The target is a polymer-forming cytoskeletal protein from Chloroflexota. Its site is a face of β-strands and adjoining loops, with a hydrophobic centre and a polar, partly charged rim.

Target sequence: MFTSRKPDPWQRAATAQTVLAAQSSFNGTLRVEGSVRIEGACAGAVHATATIFVGSQAQVTATLQAQQVLIAGTVRANVQAQVVGLLSGAQVFGNITTREFSSEEDSSFQGELLLLE

The starting binder was a 125-residue nanobody, numbered here sequentially: EVQLVESGGGVVQPGGSLRLSCAASGFTIRIHDMYWYRQAAGIERELIAAINIEGDTGYVDSVKGRFTISRDNSENTMYLQMNSLRAEDTGLYYCARARDFIRDFLRPSESDLSWGQGTLVTVSS

The predicted pose of the binder on its target:
């Protein structure tokens, strides 16, 4: 069986992105210039200069700090960002400090929300 | 309830322009990857434009330079500006949203997406 390889019509600049994969577990301090995608278990602290994505299957007990923190999975820790978004299904147990907060219908948040000026 | 409602389709001459709108309700457009697809008669839907939550965009080669995807977060609405329209641009245009984070926003699976009903664009003289 021969399968031809077609050129990818989509071109973009390569961007390094840190991924904590679904069946992985990390405990420590992670500091990234750029974005981080968390799909597995993560404890400690995560600092990114752009976006932290918490995937729908992720279990995060790490504190999170970035320009944006977007959550579809479970976070049990404090979150600090300029933008925090909770997608449907997200569960956050902790305090959120942010300038802009959005939450979708089937998300839950238990903690204090501190809105920055 | 999640809804995506496209509008702005119509009949236009070759070389003309249209602006499509995708009004979103039941979710926040700001925090989802968003897409435009089109479907010509007898052909499967094809991805033509994408915008991720960080504002990066991508286009299929056949529309690059002619089409511009954008969104207005305050109106919870995505747009497709279509310039220099050609007959082969005729088709049903769908907006779509990613339900979760897509690892490569330019390569979604259609099963990852929620869809609008489509708006018809006809380019003919």
């Amino acid at each position: 069986m021969f399968t031809s390889r077609k050129p990818d019509p989509w071109q973009r600049a390569a961007t390094a992105q840190t991924v904590l994969a679904a069946q992985s577990s990390f405990n420590g301090t992670l500091r990234v210039e750029g974005s981080v995608r968390i799909e597995g278990a993560c404890a400690g602290a995560v600092h990114a200069t752009a976006t932290i994505f918490v995937g729908s299957q992720a279990q995060v007990t790490a504190t999170l700090q970035a320009q944006q923190v977007l959550i579809a999975g479970t976070v049990r820790a404090n979150v600090q960002a300029q933008v925090v978004g909770l997608l449907s299904g997200a569960q956050v147990f902790g305090n959120i400090t942010t300038r802009e907060f959005s939450s979708e219908e089937d998300s839950s948040f238990q903690g204090e929300l501190l809105l920055l000026e | 309830e999640v809804q995506l409602v496209e509008s702005g389709g119509g009949v236009v001459q070759p070389g003309g322009s249209l602006r499509l709108s995708c009004a979103a309700s039941g979710f926040t457009i700001r925090i989802h990857d968003m897409y435009w697809y089109r479907q010509a008669a007898g052909i499967e839907r094809e991805l033509i434009a994408a915008i991720n939550i960080e504002g990066d965009t991508g286009y299929v080669d056949s529309v690059k330079g002619r089409f511009t995807i954008s969104r207005d977060n305050s109106e919870n609405t995505m747009y497709l500006q279509m310039n220099s329209l050609r007959a082969e641009d005729t088709g049903l245009y769908y907006c779509a949203r990613a339900r979760d984070f897509i690892r490569d926003f330019l390569r979604p699976s259609e099963s990852d997406l929620s869809w609008g009903q489509g708006t018809l664009v006809t380019v003919s003289s």

All structures and binding outcomes were computed, and none was tested by experiment.

In the starting model, binder Ile31 (CDR1), Ile53 (CDR2) and Phe101 (CDR3) covered the patch around target Phe53, Leu70 and Leu87. Each design added mutations to the running best, initially this nanobody.

## Design 1: H32R and F105P

The H32R/F105P variant's predicted affinity was higher than that of the starting nanobody. Binder His32 had rested against target Leu87 and hydrogen-bonded to Glu104. Arg32 kept the Leu87 contact and formed a salt bridge with Glu104. In CDR3, Phe105 had lacked a stable contact, and Pro105 only grazed target Trp10. The charge pairing was a plausible cause, but the mutations were not separated. Both were carried forward.

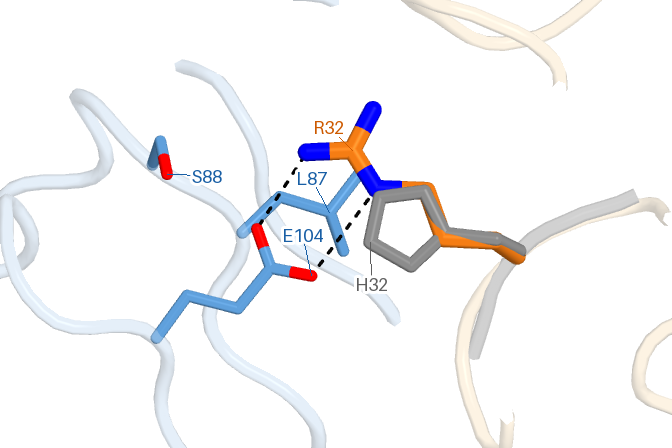
H32R beside target Leu87 and Glu104, with the old side chain gray, the new one orange and target residues blue. Dashes in these pictures mark polar contacts in a single prediction; some don't hold up in repeat predictions, and the text doesn't count them.

## Design 2: E54T

When E54T was introduced into the running best, predicted binding held steady. In CDR2, Glu54 had hydrogen-bonded to target Thr51, whereas the shorter threonine leaned on target Gln68. Elsewhere, hydrogen bonds to target Gln68 and Ser56 disappeared while new packing formed, so gains and losses may have cancelled. Glu54 stayed.

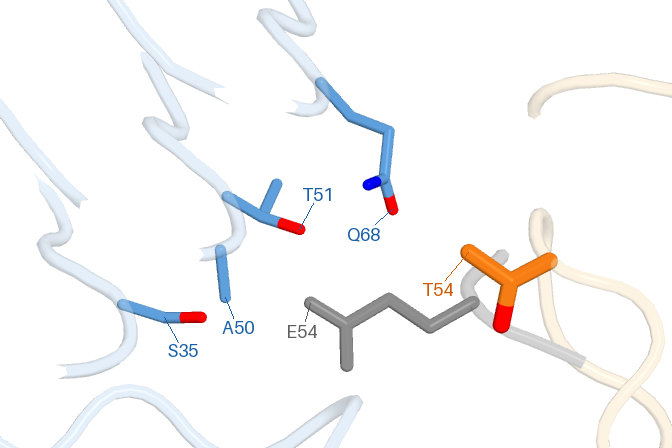
E54T with target Ser35, Thr51 and Gln68.

## Design 3: I53P

Applied to this binder, I53P was predicted to be beneficial. Like the isoleucine, proline sat against target Leu70, and binder Thr28 gained packing against target Glu104. Proline restricts the backbone, so it may have held CDR2 in a suitable shape while preserving the nonpolar contact. This design became the running best.

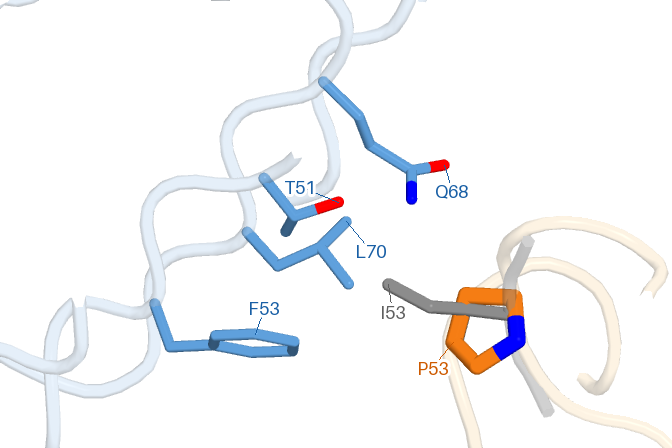
I53P with target Phe53, Gln68 and Leu70.

## Design 4: I102R

Variant I102R showed a loss in computed affinity. Both the old and the new CDR3 residue only brushed target Arg37, so the contacts did not explain the drop. Bringing a positive charge near that arginine may have been unfavorable. Ile102 was kept.

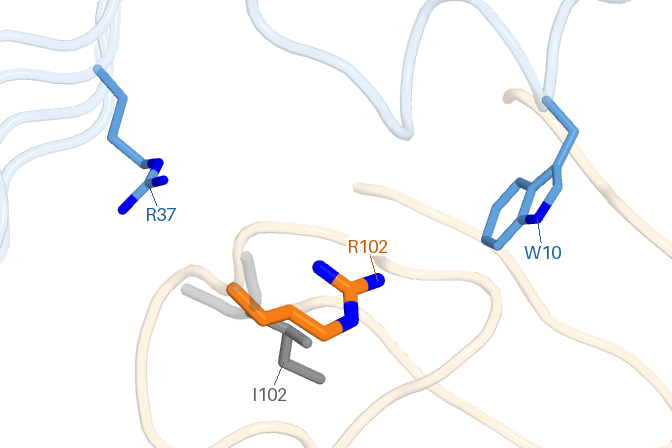
I102R with target Trp10 and Arg37.

## Design 5: D56E

D56E yielded a binder predicted to be equivalent to the running best. Asp56 in CDR2 had skimmed target Trp10 and Ala13, and the longer glutamate found no lasting partner. Binder Leu106 also lost contact with target Gln11. These peripheral contacts apparently mattered little, and the mutation was not adopted.

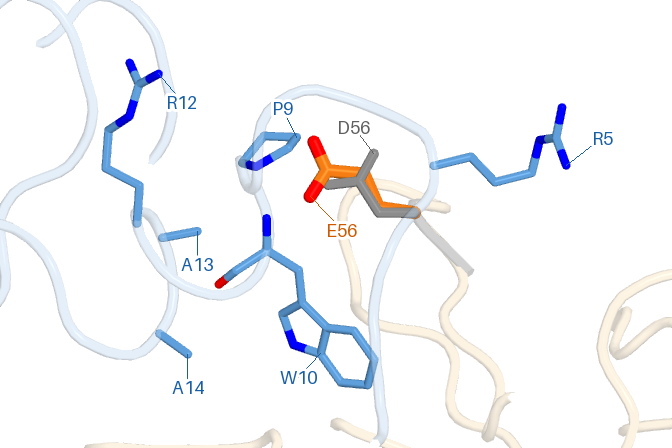
D56E with target Pro9, Trp10 and Ala13.

## Design 6: D33I and F101L

The D33I/F101L variant's modelled affinity was far lower than that of the running best. In CDR1, Ile33 settled against target Trp10, which Asp33 had hardly reached. Binder Phe101 had spanned target Phe53, Gly55, Leu70 and Leu87. Leucine gained a backbone hydrogen bond to target Arg37 but gave up Gly55 and Leu70. Poorer coverage of the hydrophobic centre was a likely cause, although D33I could have contributed. Neither was kept.

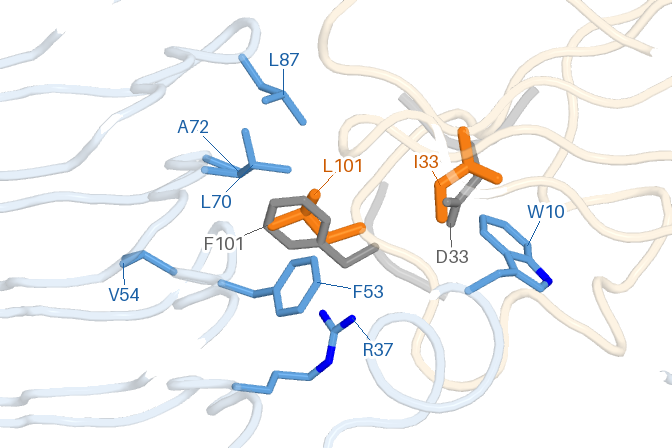
F101L and D33I with target Trp10, Arg37, Phe53, Leu70 and Leu87.

## Design 7: R32N and E54I

When R32N and E54I were introduced together, predicted binding declined sharply. Binder Arg32 had paired with target Glu104, and binder Glu54 had hydrogen-bonded to target Thr51. Asparagine has no charge, and an isoleucine side chain cannot hydrogen-bond, so either could have hurt. The variant could not be placed reliably on the target, leaving no new contacts to inspect, and it was dropped.

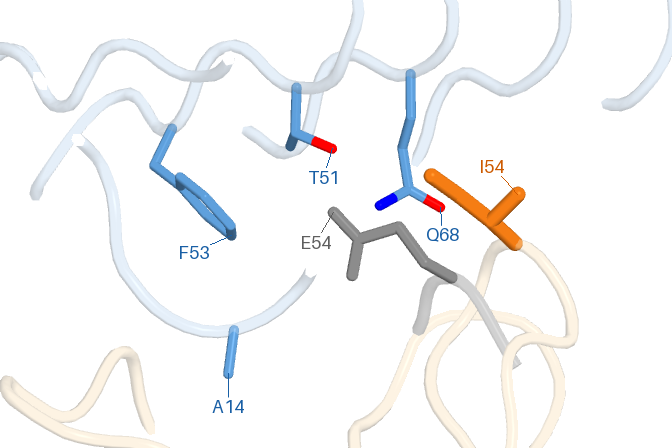
E54I with target Thr51, Phe53 and Gln68.

## Design 8: D56V

D56V was predicted to be neutral for binding. Valine nestled against target Pro9, Trp10 and Ala13, a stretch the aspartate had only grazed, while binder Pro105 lost its packing against Trp10. One nonpolar contact may simply have replaced another, and the running best was unchanged.

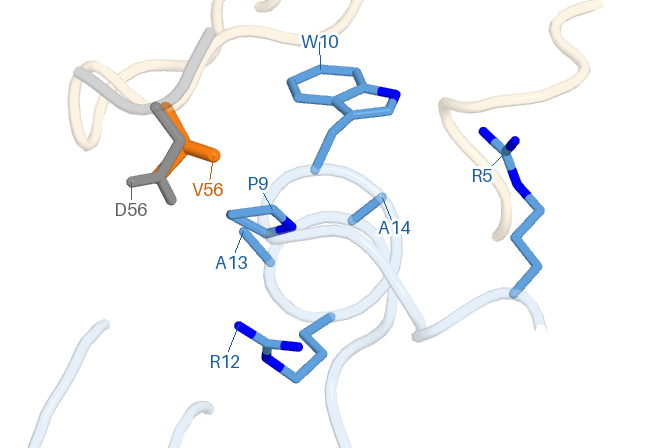
D56V with target Pro9, Trp10 and Ala13.

## Design 9: R32Y

Variant R32Y showed a large loss in predicted affinity. Arg32 had combined packing against target Leu87 with the salt bridge to Glu104, and no dependable binding arrangement emerged with tyrosine. Because this mutation came alone, it showed that position 32 mattered, probably through its charge or fit. Arg32 remained.

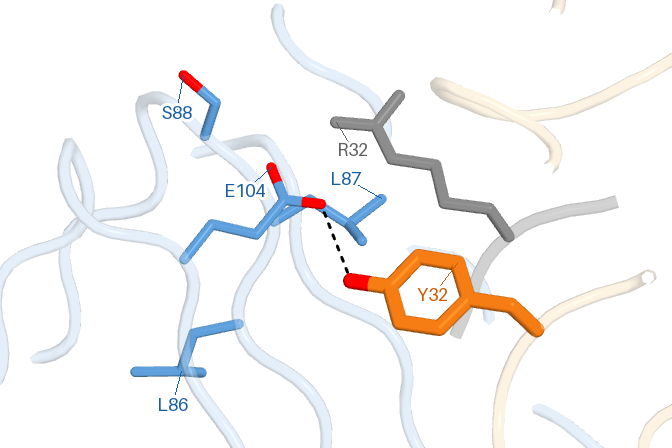
R32Y with target Leu87, Ser88 and Glu104.

## Design 10: F27K and I102D

F27K with I102D yielded a binder expected to be looser. In CDR1, Lys27 made only glancing contact around target Glu104, much as Phe27 had. Asp102 exchanged the isoleucine's light touch on target Arg37 for hydrogen bonds to Ser56. Binder Arg97 gained a salt bridge to target Glu104, but binder Arg103 lost its bridge to target Glu39. The new polar contacts apparently did not cover the cost, which could not be assigned to either mutation. Both were discarded.

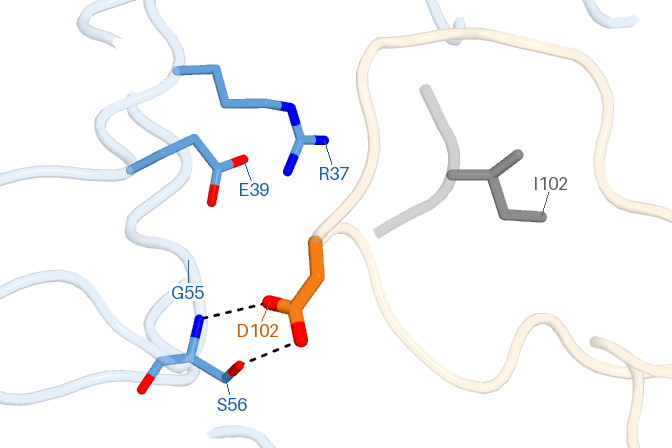
I102D with target Arg37, Glu39 and Ser56, the old binder superimposed on the new pose.

## Design 11: P105F

The P105F variant's computed affinity was higher than that of the running best. Pro105 had lain against target Trp10, whereas the restored phenylalanine merely brushed Ala13. Some other packing against target Trp10 and Gly55 was lost, but binder Glu54 gained a hydrogen bond to target Ser35 and packing against Thr51. The benefit may therefore have been indirect, through better seating of CDR2. This reversion was carried forward.

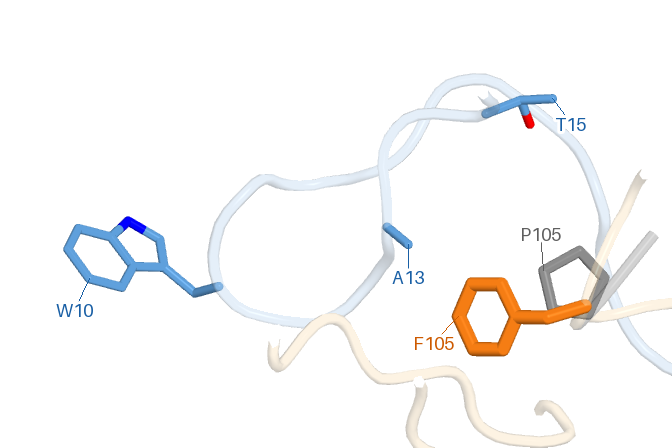
P105F with target Trp10, Ala13 and Thr15.

## Design 12: R107S

When R107S was introduced, modelled binding held steady. Arg107 in CDR3 had been close to the similarly charged target Arg5, and serine instead hydrogen-bonded to target Asp8. Removing the apparent repulsion brought no gain, perhaps because this end of the target is mobile and exposed to water. Arg107 stayed.

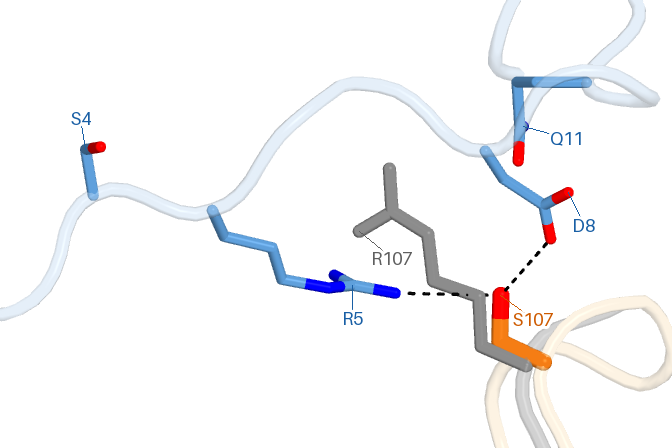
R107S with target Arg5 and Asp8.

## Design 13: P53E and F105E

Together, P53E and F105E were predicted to be strongly detrimental. Binder Pro53 had contacted target Leu70 and made a backbone hydrogen bond to Gln68. Glu53 lost that bond, paired with target Arg12 and lay against Phe53 and Leu70, while binder Glu105 lost the faint contact with target Ala13. The nanobody shifted, and its Glu54 lost the Ser35 bond and Thr51 packing. A charge against the hydrophobic centre may have been costly, but neither mutation was isolated. Both were dropped.

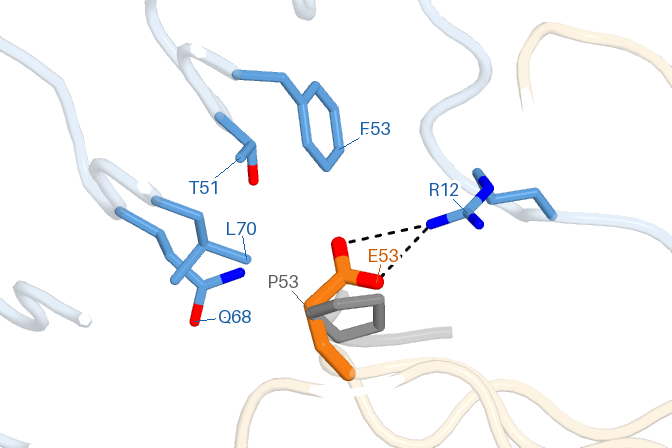
P53E with target Arg12, Phe53, Gln68 and Leu70.

## Design 14: R107Y

Variant R107Y showed essentially no change in predicted affinity. Tyrosine removed the positive charge near target Arg5, hydrogen-bonded to Asp8 and rested against Trp10. Since arginine, serine and tyrosine fared alike, this position seemed to contribute little. The running best stood.

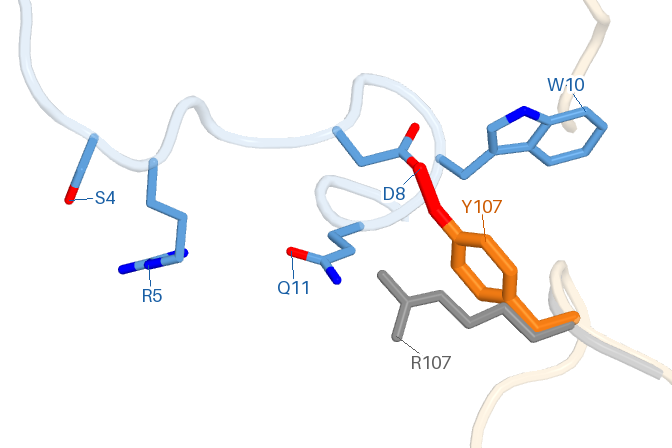
R107Y with target Arg5, Asp8 and Trp10.

## Design 15: E54V

E54V yielded a binder predicted to be much looser. Glu54 had hydrogen-bonded to target Ser35 and Thr51 and lain against Phe53, whereas valine only grazed Gln68. The bridge from binder Arg103 to target Glu39 also vanished. Threonine, similar to valine in shape but bearing a hydroxyl, had been tolerated in an earlier background, which suggested that polarity mattered more than length. Glu54 was kept.

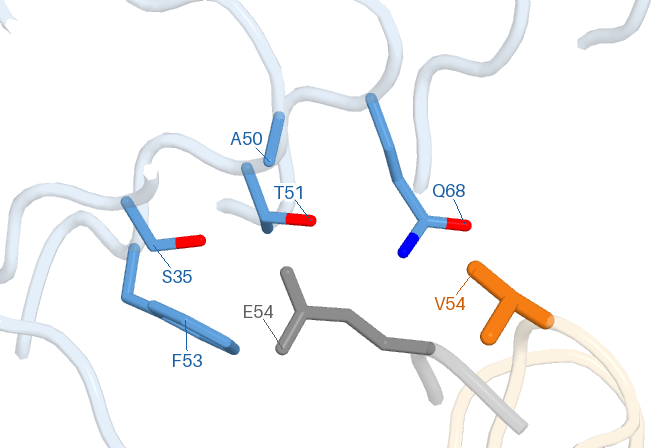
E54V with target Ser35, Thr51, Phe53 and Gln68.

## Design 16: R32Y with Phe105 present

In the updated running best, R32Y again gave a far lower predicted affinity. This time contacts could be examined: tyrosine lay against target Leu87 and Glu104 without a salt bridge, and binder Ile31 lost its contact with Glu104. Packing apparently could not substitute for the charge pair, and Arg32 was retained.

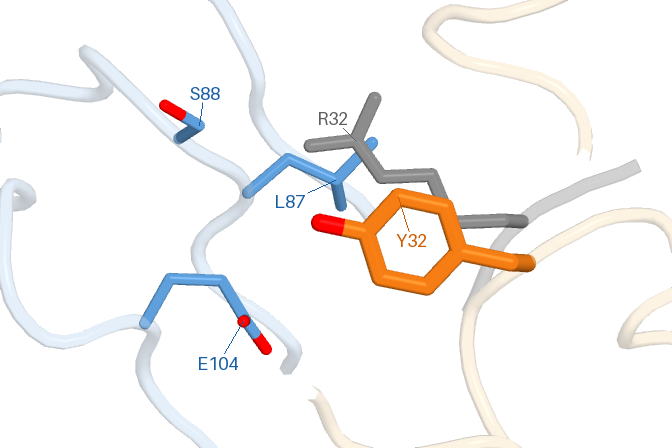
R32Y with target Leu87, Ser88 and Glu104.

## The overall best design

Design 11 was the overall best, predicted to bind far better than the starting nanobody. With position 105 restored, it differed only by H32R and I53P.

Final sequence: EVQLVESGGGVVQPGGSLRLSCAASGFTIRIRDMYWYRQAAGIERELIAAINPEGDTGYVDSVKGRFTISRDNSENTMYLQMNSLRAEDTGLYYCARARDFIRDFLRPSESDLSWGQGTLVTVSS

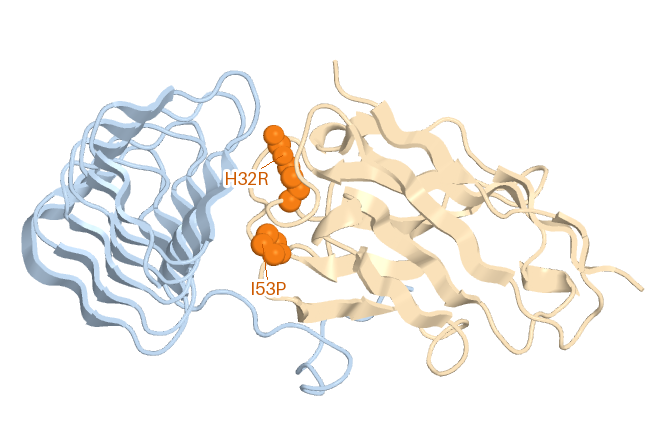
The whole final complex, with the target pale blue, the binder pale orange and the side chains changed by H32R and I53P as orange spheres.

## What this target wants from a binder

The predictions favored nonpolar cover over target Phe53, Leu70 and Leu87, supplied by binder Ile31, Pro53 and Phe101. Proline outperformed isoleucine at 53, and an aromatic ring looked safest at 101, although its replacement was tested only in a pair.

Around that centre, they favored arginine at binder position 32, facing target Glu104, and a polar residue at 54, where glutamate reached target Ser35 and Thr51. In the final model, binder Arg30 and Arg103 also paired with target Glu100 and Glu39, respectively, and binder Asp100 hydrogen-bonded to target Ser56, but these positions were never varied. Binder positions 56 and 107 tolerated change without rewarding new contacts.

The predictions argued against tyrosine at binder position 32, valine at 54, arginine at 102 and proline in place of Phe105. Less certainly, because the evidence came from paired mutations, they also argued against negative charge at 53 or 102 and a smaller side chain at 101.